Antibody variants against the cell division protein BolA

Our target is the cell division protein BolA from Gammaproteobacteria: MSPAEILQILQSEAPEVNWTVDGDGYKYQVHAVGDVFSGLNAVKRQQFVYQLLNPYIADGRIHAVTIVAQTPAEHSGA

We start from this antibody Fv, its heavy (HC) and light (LC) chains each numbered sequentially: VH: QVQLVQSGAEVKKPGASVKVSCKASGYTFTDYYLNWMRQAPGQGLEWMGWINPKYGVTKYADKFQGRVTFTLDTSISTAYMELSRLRSDDTAVYYCARFEYGPAASDYWGQGTLVTVSS VL: DVVMTQSPLSLPVTLGQPASISCRSSQSVVSLIGSNLLHWYLQKPGQSPQLLIYKASNRASGVPDRFSGSGSGTDFTLKISRVEAEDVGVYYCMQSVGGTGTFGQGTKLEIK

Predicted complex (target, then binder):
């Protein structure tokens, strides 16, 4: 899958979150900024993102994903 | 002062194409995707699709798939909508609008561009 | 294909009286996060649409508190507690679920 295809999925499923996707077609980095992450620990933030991508991870189209999930305050350097 | 300034009115014949521009200012252009809408005279609003300026990723409403193309020139913070094979029922005011991901809604709209298609 | 249905389509109101507009979607407009992705826009005569209410019940910046939105899932309501002359225009509901957009038909609010 391309980073652009992954972005389209993420942006369609959770338009409240600001998504950035980088990758080489095999391994990907997903950066997510949104209020939804307030009060979520690292495990729950990972789970939120993985649930959107799980079909593609399960069928092997996505091999590895690194996730950075932040609130807007965390992203701005607070 | 977020602003979206669109190109001027156009008159086209059936079968032609039109390209409407939308120049953004007052924010980081690549941080927000843009919606395109249209409104036929005396009618309601119709969503045409969106473009994410950071990646050039687009989504088109099914009705316009194959006739509409969204493009960008990020060096001048400008988005373009091109509609081909124009028909008389494409006569409308065309709008661009910035999508704010927090609200998940279009918060700032361009002034609109009237496109008239007549023989 | 989400269909958005507004009622009424024409709404004549006496100044100072309340007004209510209904919007119904053919499918749930709730996101994976649990937000109602249903928005209200006002298009005043000769102007571009402006965001009025987002996510069913949140007033956009600068919108007077006489405007309120409510509802969830498929049924939504916009209320104006006391109509003023500046409220004249066409009101649209709009859903943004699944990275798509669909507008209702519009409700034209007029002062009688």

Every structure and change in binding here is computed rather than measured.

Our first step pairs HC p.Tyr33His with HC p.Ala104Val. The tyrosine rests against target Gln11, the alanine against target Pro15 and Glu16. Predicted affinity is lower, so we keep the starting design. The variant cannot be placed reliably on the target, which leaves the cause open.

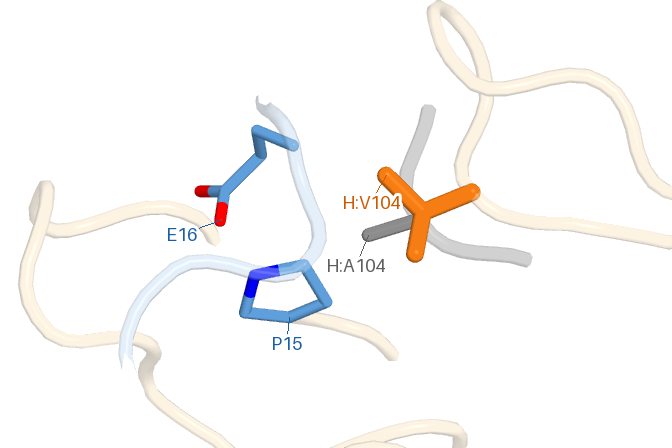
HC p.Ala104Val is shown near target Pro15 and Glu16, with the old side chain gray, the new one orange and target residues blue. Dashes in these pictures mark polar contacts in a single prediction; a bond that most other predictions lack is treated as absent in the text.

Next come LC p.Leu32Lys and LC p.Ile33Leu. The original leucine touches target Glu13 and Leu52, and the isoleucine meets target Glu16, Val36 and Phe48. Computed binding goes up, and we carry both substitutions forward. The lysine keeps its predecessor's neighbors and adds a salt bridge to Glu13, while the new leucine lies against target Ala14, Val36 and Phe48. Pairing charges while preserving hydrophobic contact probably helps, though neither substitution is tested alone.

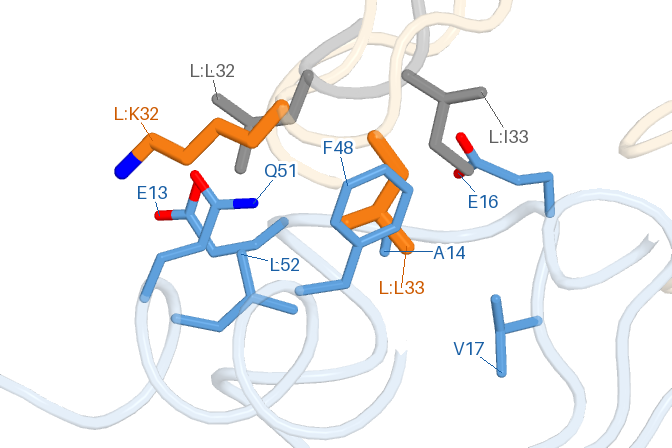
LC p.Leu32Lys and p.Ile33Leu appear with target Glu13, Ala14, Phe48 and Leu52.

Now consider HC p.Thr58His with LC p.Leu33Lys. The threonine's backbone hydrogen-bonds to target Gln8, and the leucine occupies the hydrophobic patch we just met. Predicted affinity is far lower than for the best design so far, and we discard the pair. No dependable structure emerges, but burying a charge in that patch would plausibly be costly.

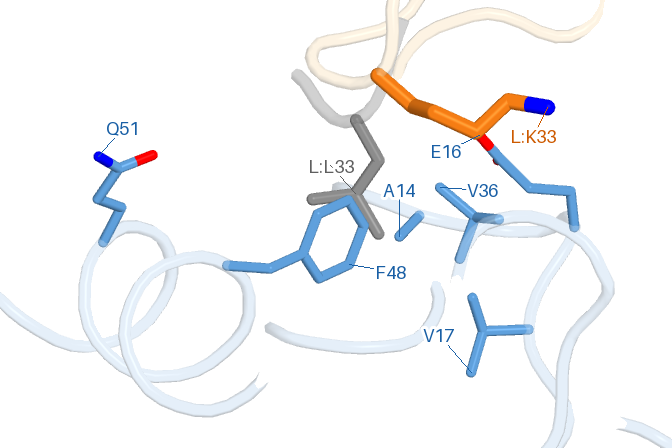
LC p.Leu33Lys is drawn with target Ala14, Val36 and Phe48.

In the third heavy-chain loop we try HC p.Tyr101Asn and HC p.Gly102Asn. The tyrosine lies along target Val17 and Asn18, while the glycine has no lasting partner. Predicted affinity is higher, making this the best design so far. HC Asn101 retains those contacts and hydrogen-bonds to target Gln11 and the backbone of Pro15 and Val17. HC Asn102 bonds to the side chain and backbone of target Asp35. Small amides, which both donate and accept hydrogen bonds, may suit this exposed backbone.

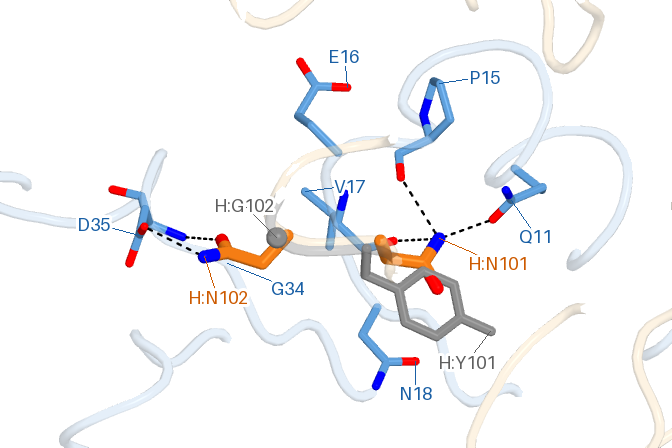
HC p.Tyr101Asn and p.Gly102Asn appear with target Gln11, Pro15, Val17 and Asp35.

From there we make HC p.Tyr33Asn and HC p.Asn102Gly, replacing residues that hydrogen-bond to target Gln11 and Asp35, respectively. Computed binding is about unchanged, and neither is adopted. The new residues only graze target Gln11 and Glu16, while HC Ala104 gains contact with target Pro15. The lost bonds may be worth little, or the substitutions may offset each other.

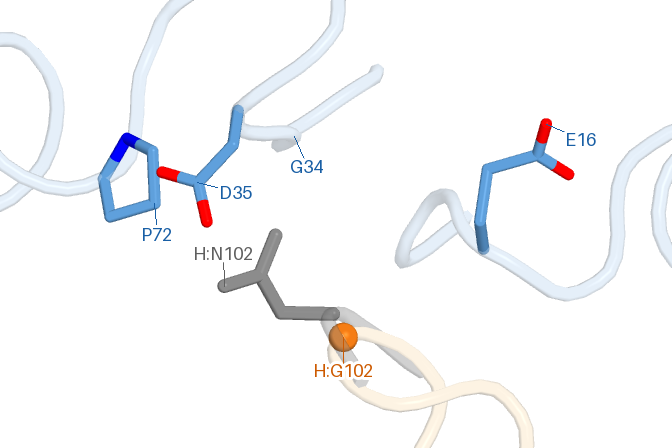
HC p.Asn102Gly is shown with target Glu16 and Asp35.

The next step combines HC p.Ala104Met and LC p.Leu33Val. The alanine touches target Glu16, and the leucine meets target Ala14, Val36, Phe48 and Leu52. Computed binding goes down sharply, so both are dropped. Without a trustworthy complex, we can only suggest that methionine crowds its site or that valine falls short of the patch.

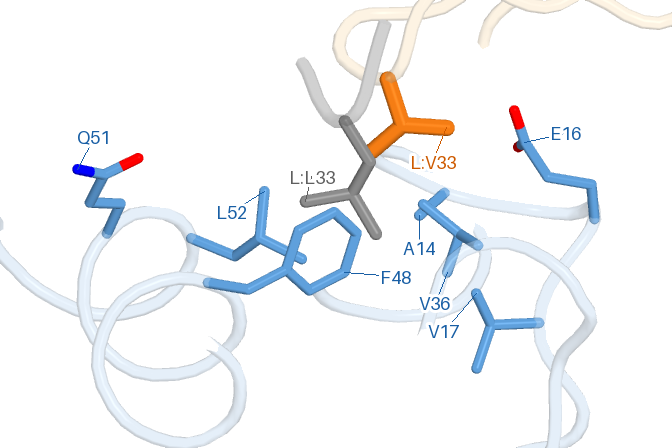
LC p.Leu33Val appears with target Ala14, Val36, Phe48 and Leu52.

Take HC p.Tyr33Gln with LC p.Gly98Lys. The tyrosine leans on and hydrogen-bonds to target Gln11, and the glycine bonds to target Ser12, backbone to backbone. The result is lower predicted affinity, and we keep neither. The lysine preserves the backbone bond and adds a salt bridge to target Glu13, but the glutamine scarcely reaches Gln11. An extra salt bridge, it seems, guarantees nothing.

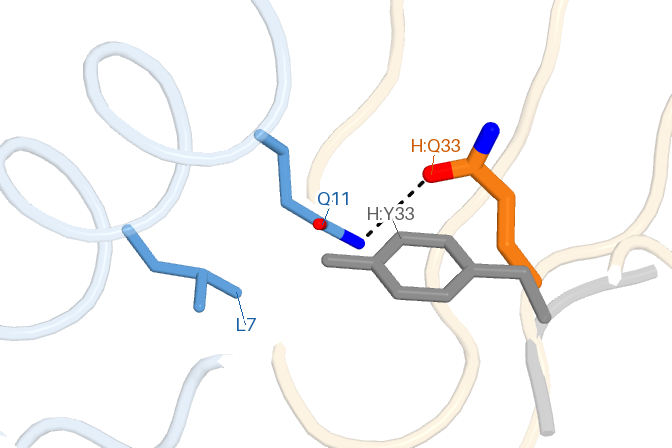
HC p.Tyr33Gln is drawn beside target Leu7 and Gln11.

We turn to HC p.Ala104Val and LC p.Ser31Asn. Both original residues meet target Glu16, the serine through a hydrogen bond. Predicted affinity is much lower, and the pair is set aside. The complex is too uncertain to interpret, as in each step that enlarges HC Ala104. That hints at tight space, although another substitution always comes along.

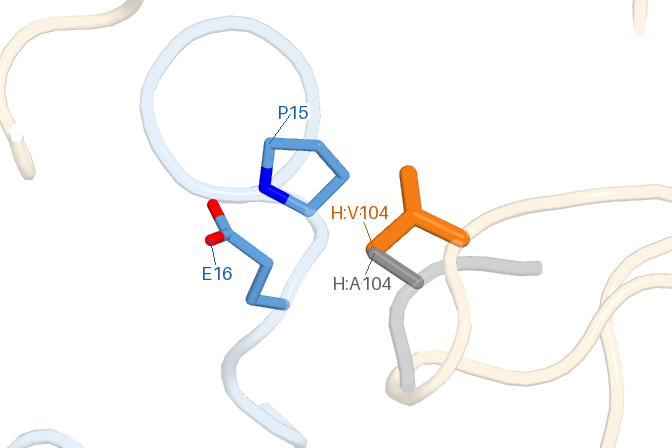
HC p.Ala104Val appears beside target Pro15 and Glu16.

Next are HC p.Tyr33Arg and HC p.Val57Ala. The tyrosine bonds to target Gln11, and the valine sits against Ala4 and Gln8 on the same helix. Computed binding goes down steeply, and we retain neither. The arginine merely brushes target Gln11 and Pro15, and the alanine hardly reaches Gln8. HC Trp50 and Asn101 lose their hold on Gln11, although HC Asn52 gains a bond to it. Looser packing along the helix is a likely cause.

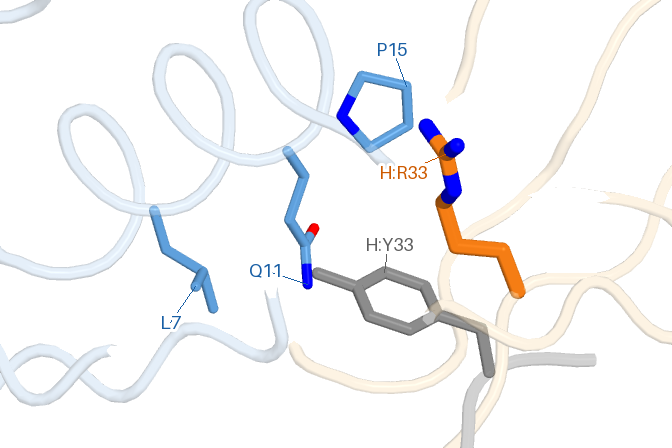
HC p.Tyr33Arg is shown with target Leu7, Gln11 and Pro15.

Now we pair HC p.Phe99Leu with LC p.Lys32Leu. The phenylalanine lightly contacts target Gln11 and Pro15, and the lysine holds its salt bridge to target Glu13. With predicted affinity far lower, both are rejected. HC Leu99 finds no stable partner. LC Leu32 still touches Glu13 but cannot match its charge, and LC Gly98 loses its bond to target Ser12. This supports a role for the salt bridge without isolating it.

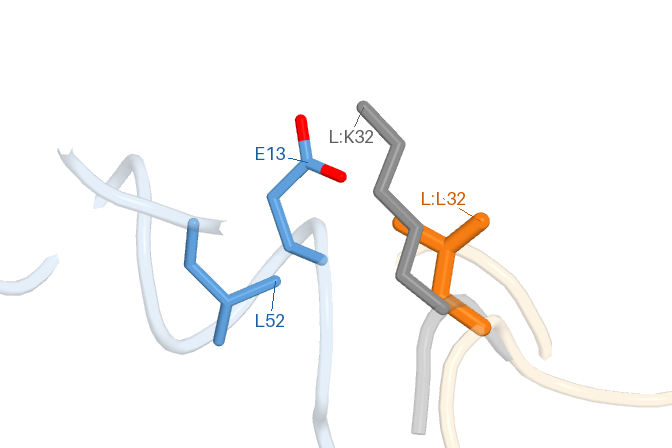
LC p.Lys32Leu appears with target Glu13 and Leu52.

The following step makes HC p.Tyr55Asp and HC p.Asn101Tyr. The original tyrosine covers target Leu7 and bonds to the backbone of target Val21, while the asparagine bonds to target Gln11, Pro15 and Val17. Computed binding goes down a long way, so the best design so far stands. The new tyrosine spreads across target Glu16, Val17, Asn18, Val33 and Pro72, but the aspartate only skims Leu7 and lacks the Val21 bond. A short, charged side chain is probably a poor replacement for that ring.

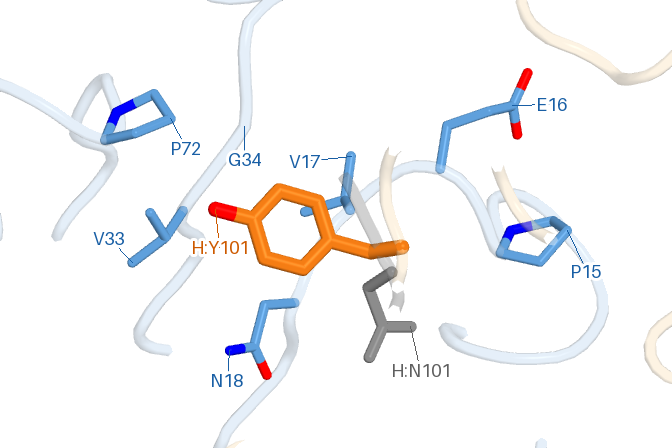
HC p.Asn101Tyr is drawn with target Glu16, Val17, Asn18, Val33 and Pro72.

Then come HC p.Phe99Trp and HC p.Asn101Pro. The phenylalanine grazes target Gln11 and Pro15, both hydrogen-bond partners of the asparagine. Predicted affinity is lower, and neither stays. Tryptophan settles against Pro15, and proline still touches target Val17 and Asn18. Proline cannot donate a hydrogen bond and restricts the loop, either of which might contribute.

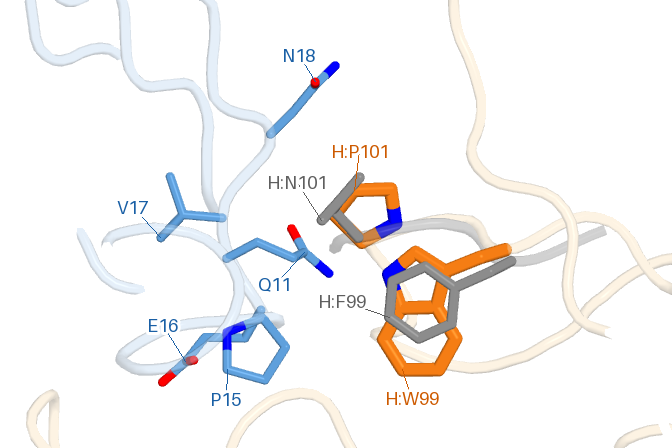
HC p.Phe99Trp and p.Asn101Pro appear with target Gln11, Pro15, Val17 and Asn18.

Consider HC p.Asn52Ile with HC p.Asn101Tyr. The first asparagine just reaches target Leu7, and the second bonds to target Gln11, Pro15 and Val17. Computed binding holds roughly level, so we do not adopt them. The isoleucine nestles against Leu7 and Gln11, and the tyrosine again makes broad contact, so packing may compensate for lost hydrogen bonds. This also casts suspicion on HC p.Tyr55Asp for the earlier large loss.

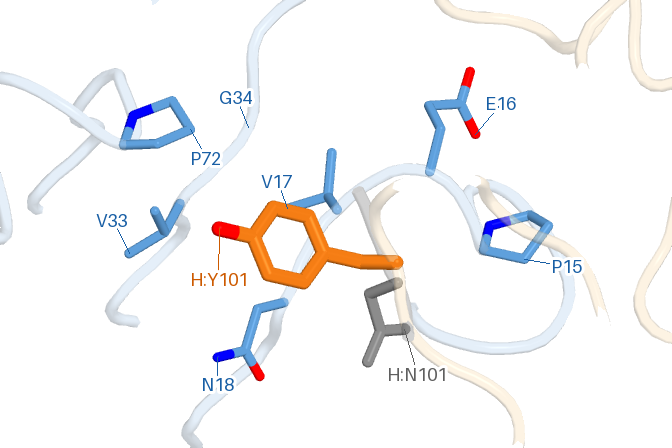
HC p.Asn101Tyr is shown with target Val17, Asn18, Val33, Gly34 and Pro72.

Back in the light chain, we try LC p.Ser35Met and LC p.Leu37Phe. The serine hydrogen-bonds to target Glu16, and the leucine lies against target Pro15 and Glu16. Predicted affinity is far lower, and we discard both. There is no reliable structure to inspect, but removing a hydroxyl and adding bulk could disrupt the fit around the glutamate.

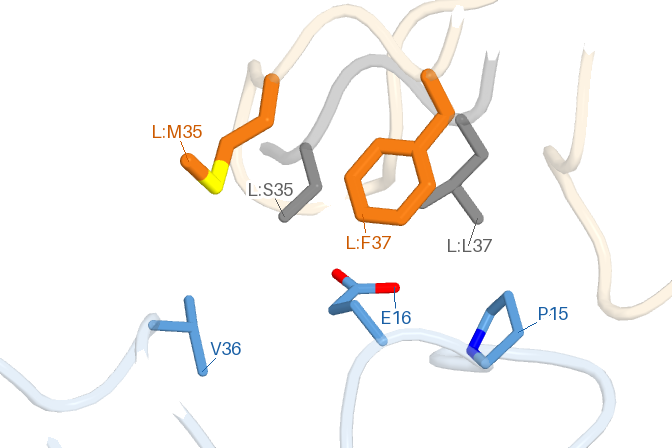
LC p.Ser35Met and p.Leu37Phe appear with target Pro15, Glu16 and Val36.

Our next pair is HC p.Phe99Tyr and HC p.Asn102Tyr. The phenylalanine skims target Gln11 and Pro15, and the asparagine bonds to target Asp35. Predicted affinity is about the same, and neither is carried forward. HC Tyr99 bonds to the Pro15 backbone, while HC Tyr102 bonds to Asp35 and touches target Pro72. There appears to be room for these rings, with no clear net benefit.

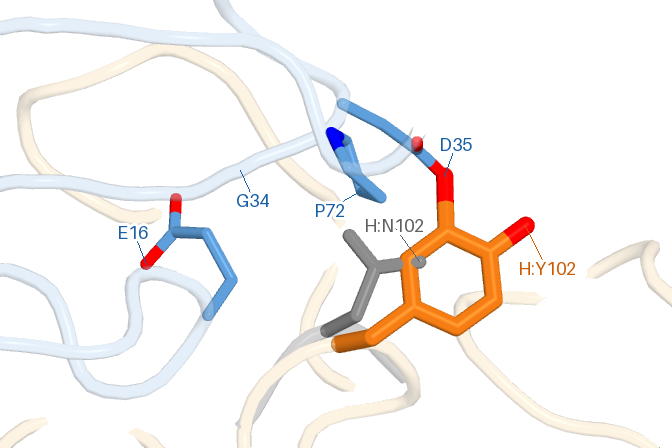
HC p.Asn102Tyr is drawn with target Asp35 and Pro72.

Now take HC p.Tyr33Asn with LC p.Ser96Asn. The tyrosine rests on and bonds to target Gln11, and the serine brushes target Pro15. Computed binding goes up, and this becomes the best design so far. Yet the new asparagines only graze those same partners, and hydrogen bonds from HC Asn101 to Gln11 and from HC Asn102 to target Asp35 disappear. The contacts do not explain this gain.

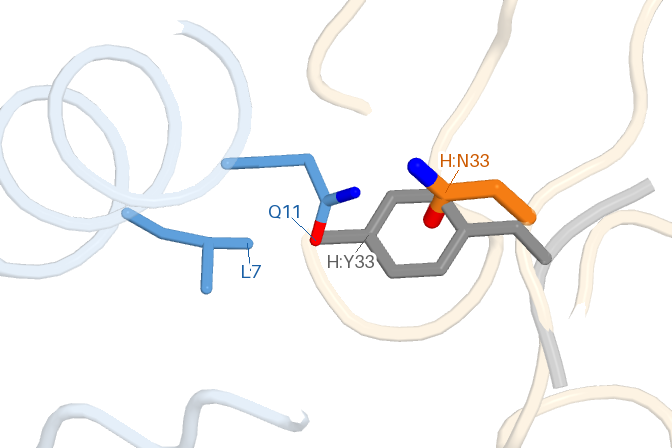
HC p.Tyr33Asn appears beside target Leu7 and Gln11.

On that design we make HC p.Tyr55Val and LC p.Gly99His. The tyrosine touches target Ala4 and Leu7 and bonds to the backbone of target Val21, while the glycine shares a backbone bond with target Ser12. Predicted affinity is much lower, so neither is kept. Valine hardly reaches Leu7, and histidine trades the backbone pairing for side-chain contact and a different hydrogen bond with Ser12. Losing either original anchor could be responsible.

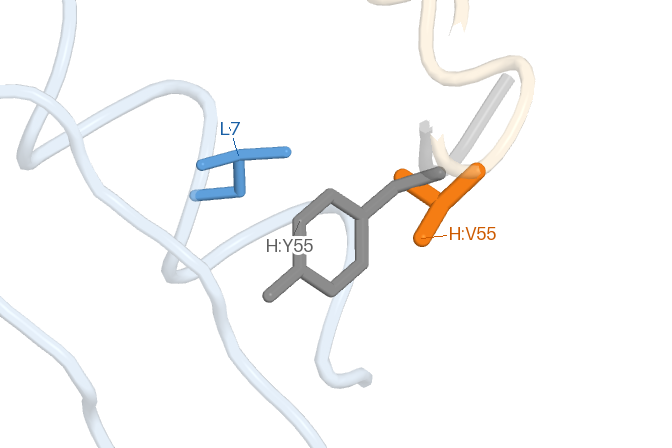
HC p.Tyr55Val is shown near target Leu7, with the old binder laid onto the new pose.

The best design overall carries HC p.Tyr33Asn, p.Tyr101Asn and p.Gly102Asn, with LC p.Leu32Lys, p.Ile33Leu and p.Ser96Asn. Its predicted affinity is far higher than the starting design's, and its interface is modelled with confidence.

Here is its sequence: VH: QVQLVQSGAEVKKPGASVKVSCKASGYTFTDYNLNWMRQAPGQGLEWMGWINPKYGVTKYADKFQGRVTFTLDTSISTAYMELSRLRSDDTAVYYCARFENNPAASDYWGQGTLVTVSS VL: DVVMTQSPLSLPVTLGQPASISCRSSQSVVSKLGSNLLHWYLQKPGQSPQLLIYKASNRASGVPDRFSGSGSGTDFTLKISRVEAEDVGVYYCMQNVGGTGTFGQGTKLEIK

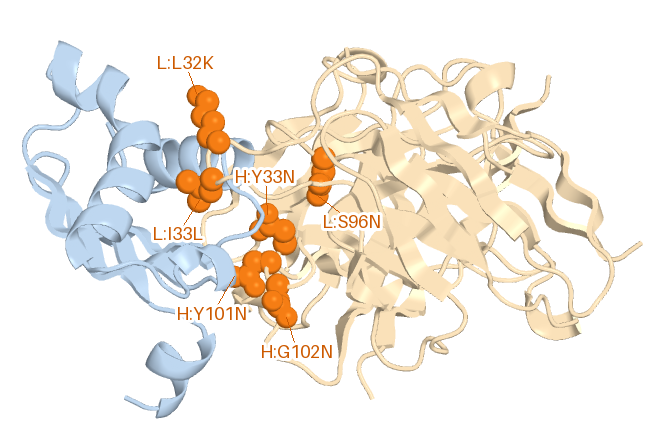
The final complex has the target pale blue, the binder pale orange and side chains differing from the start as orange spheres.

So what does BolA want from a binder? Our substitutions come in pairs, so the answer is an inference. In the light chain, the predictions favor lysine at LC 32 facing target Glu13, and leucine at LC 33 against target Ala14, Val36 and Phe48. Around target Glu16 they favor small hydroxyl side chains at LC 31 and 35, leucine at LC 37 and alanine at HC 104. Glycines at LC 98 and 99 pair with the backbone of target Ser12.

Along the target's first helix, they favor tyrosine at HC 55, whose ring covers Leu7 while its hydroxyl reaches the Val21 backbone, with valine at HC 57. Asparagines suit HC 101 and 102, though tyrosine is tolerated at either in some combinations. The predictions argue against adding bulk around target Glu16, putting a charged or shorter residue in the hydrophobic patch, and giving up the HC Tyr55 ring or the LC Lys32 charge.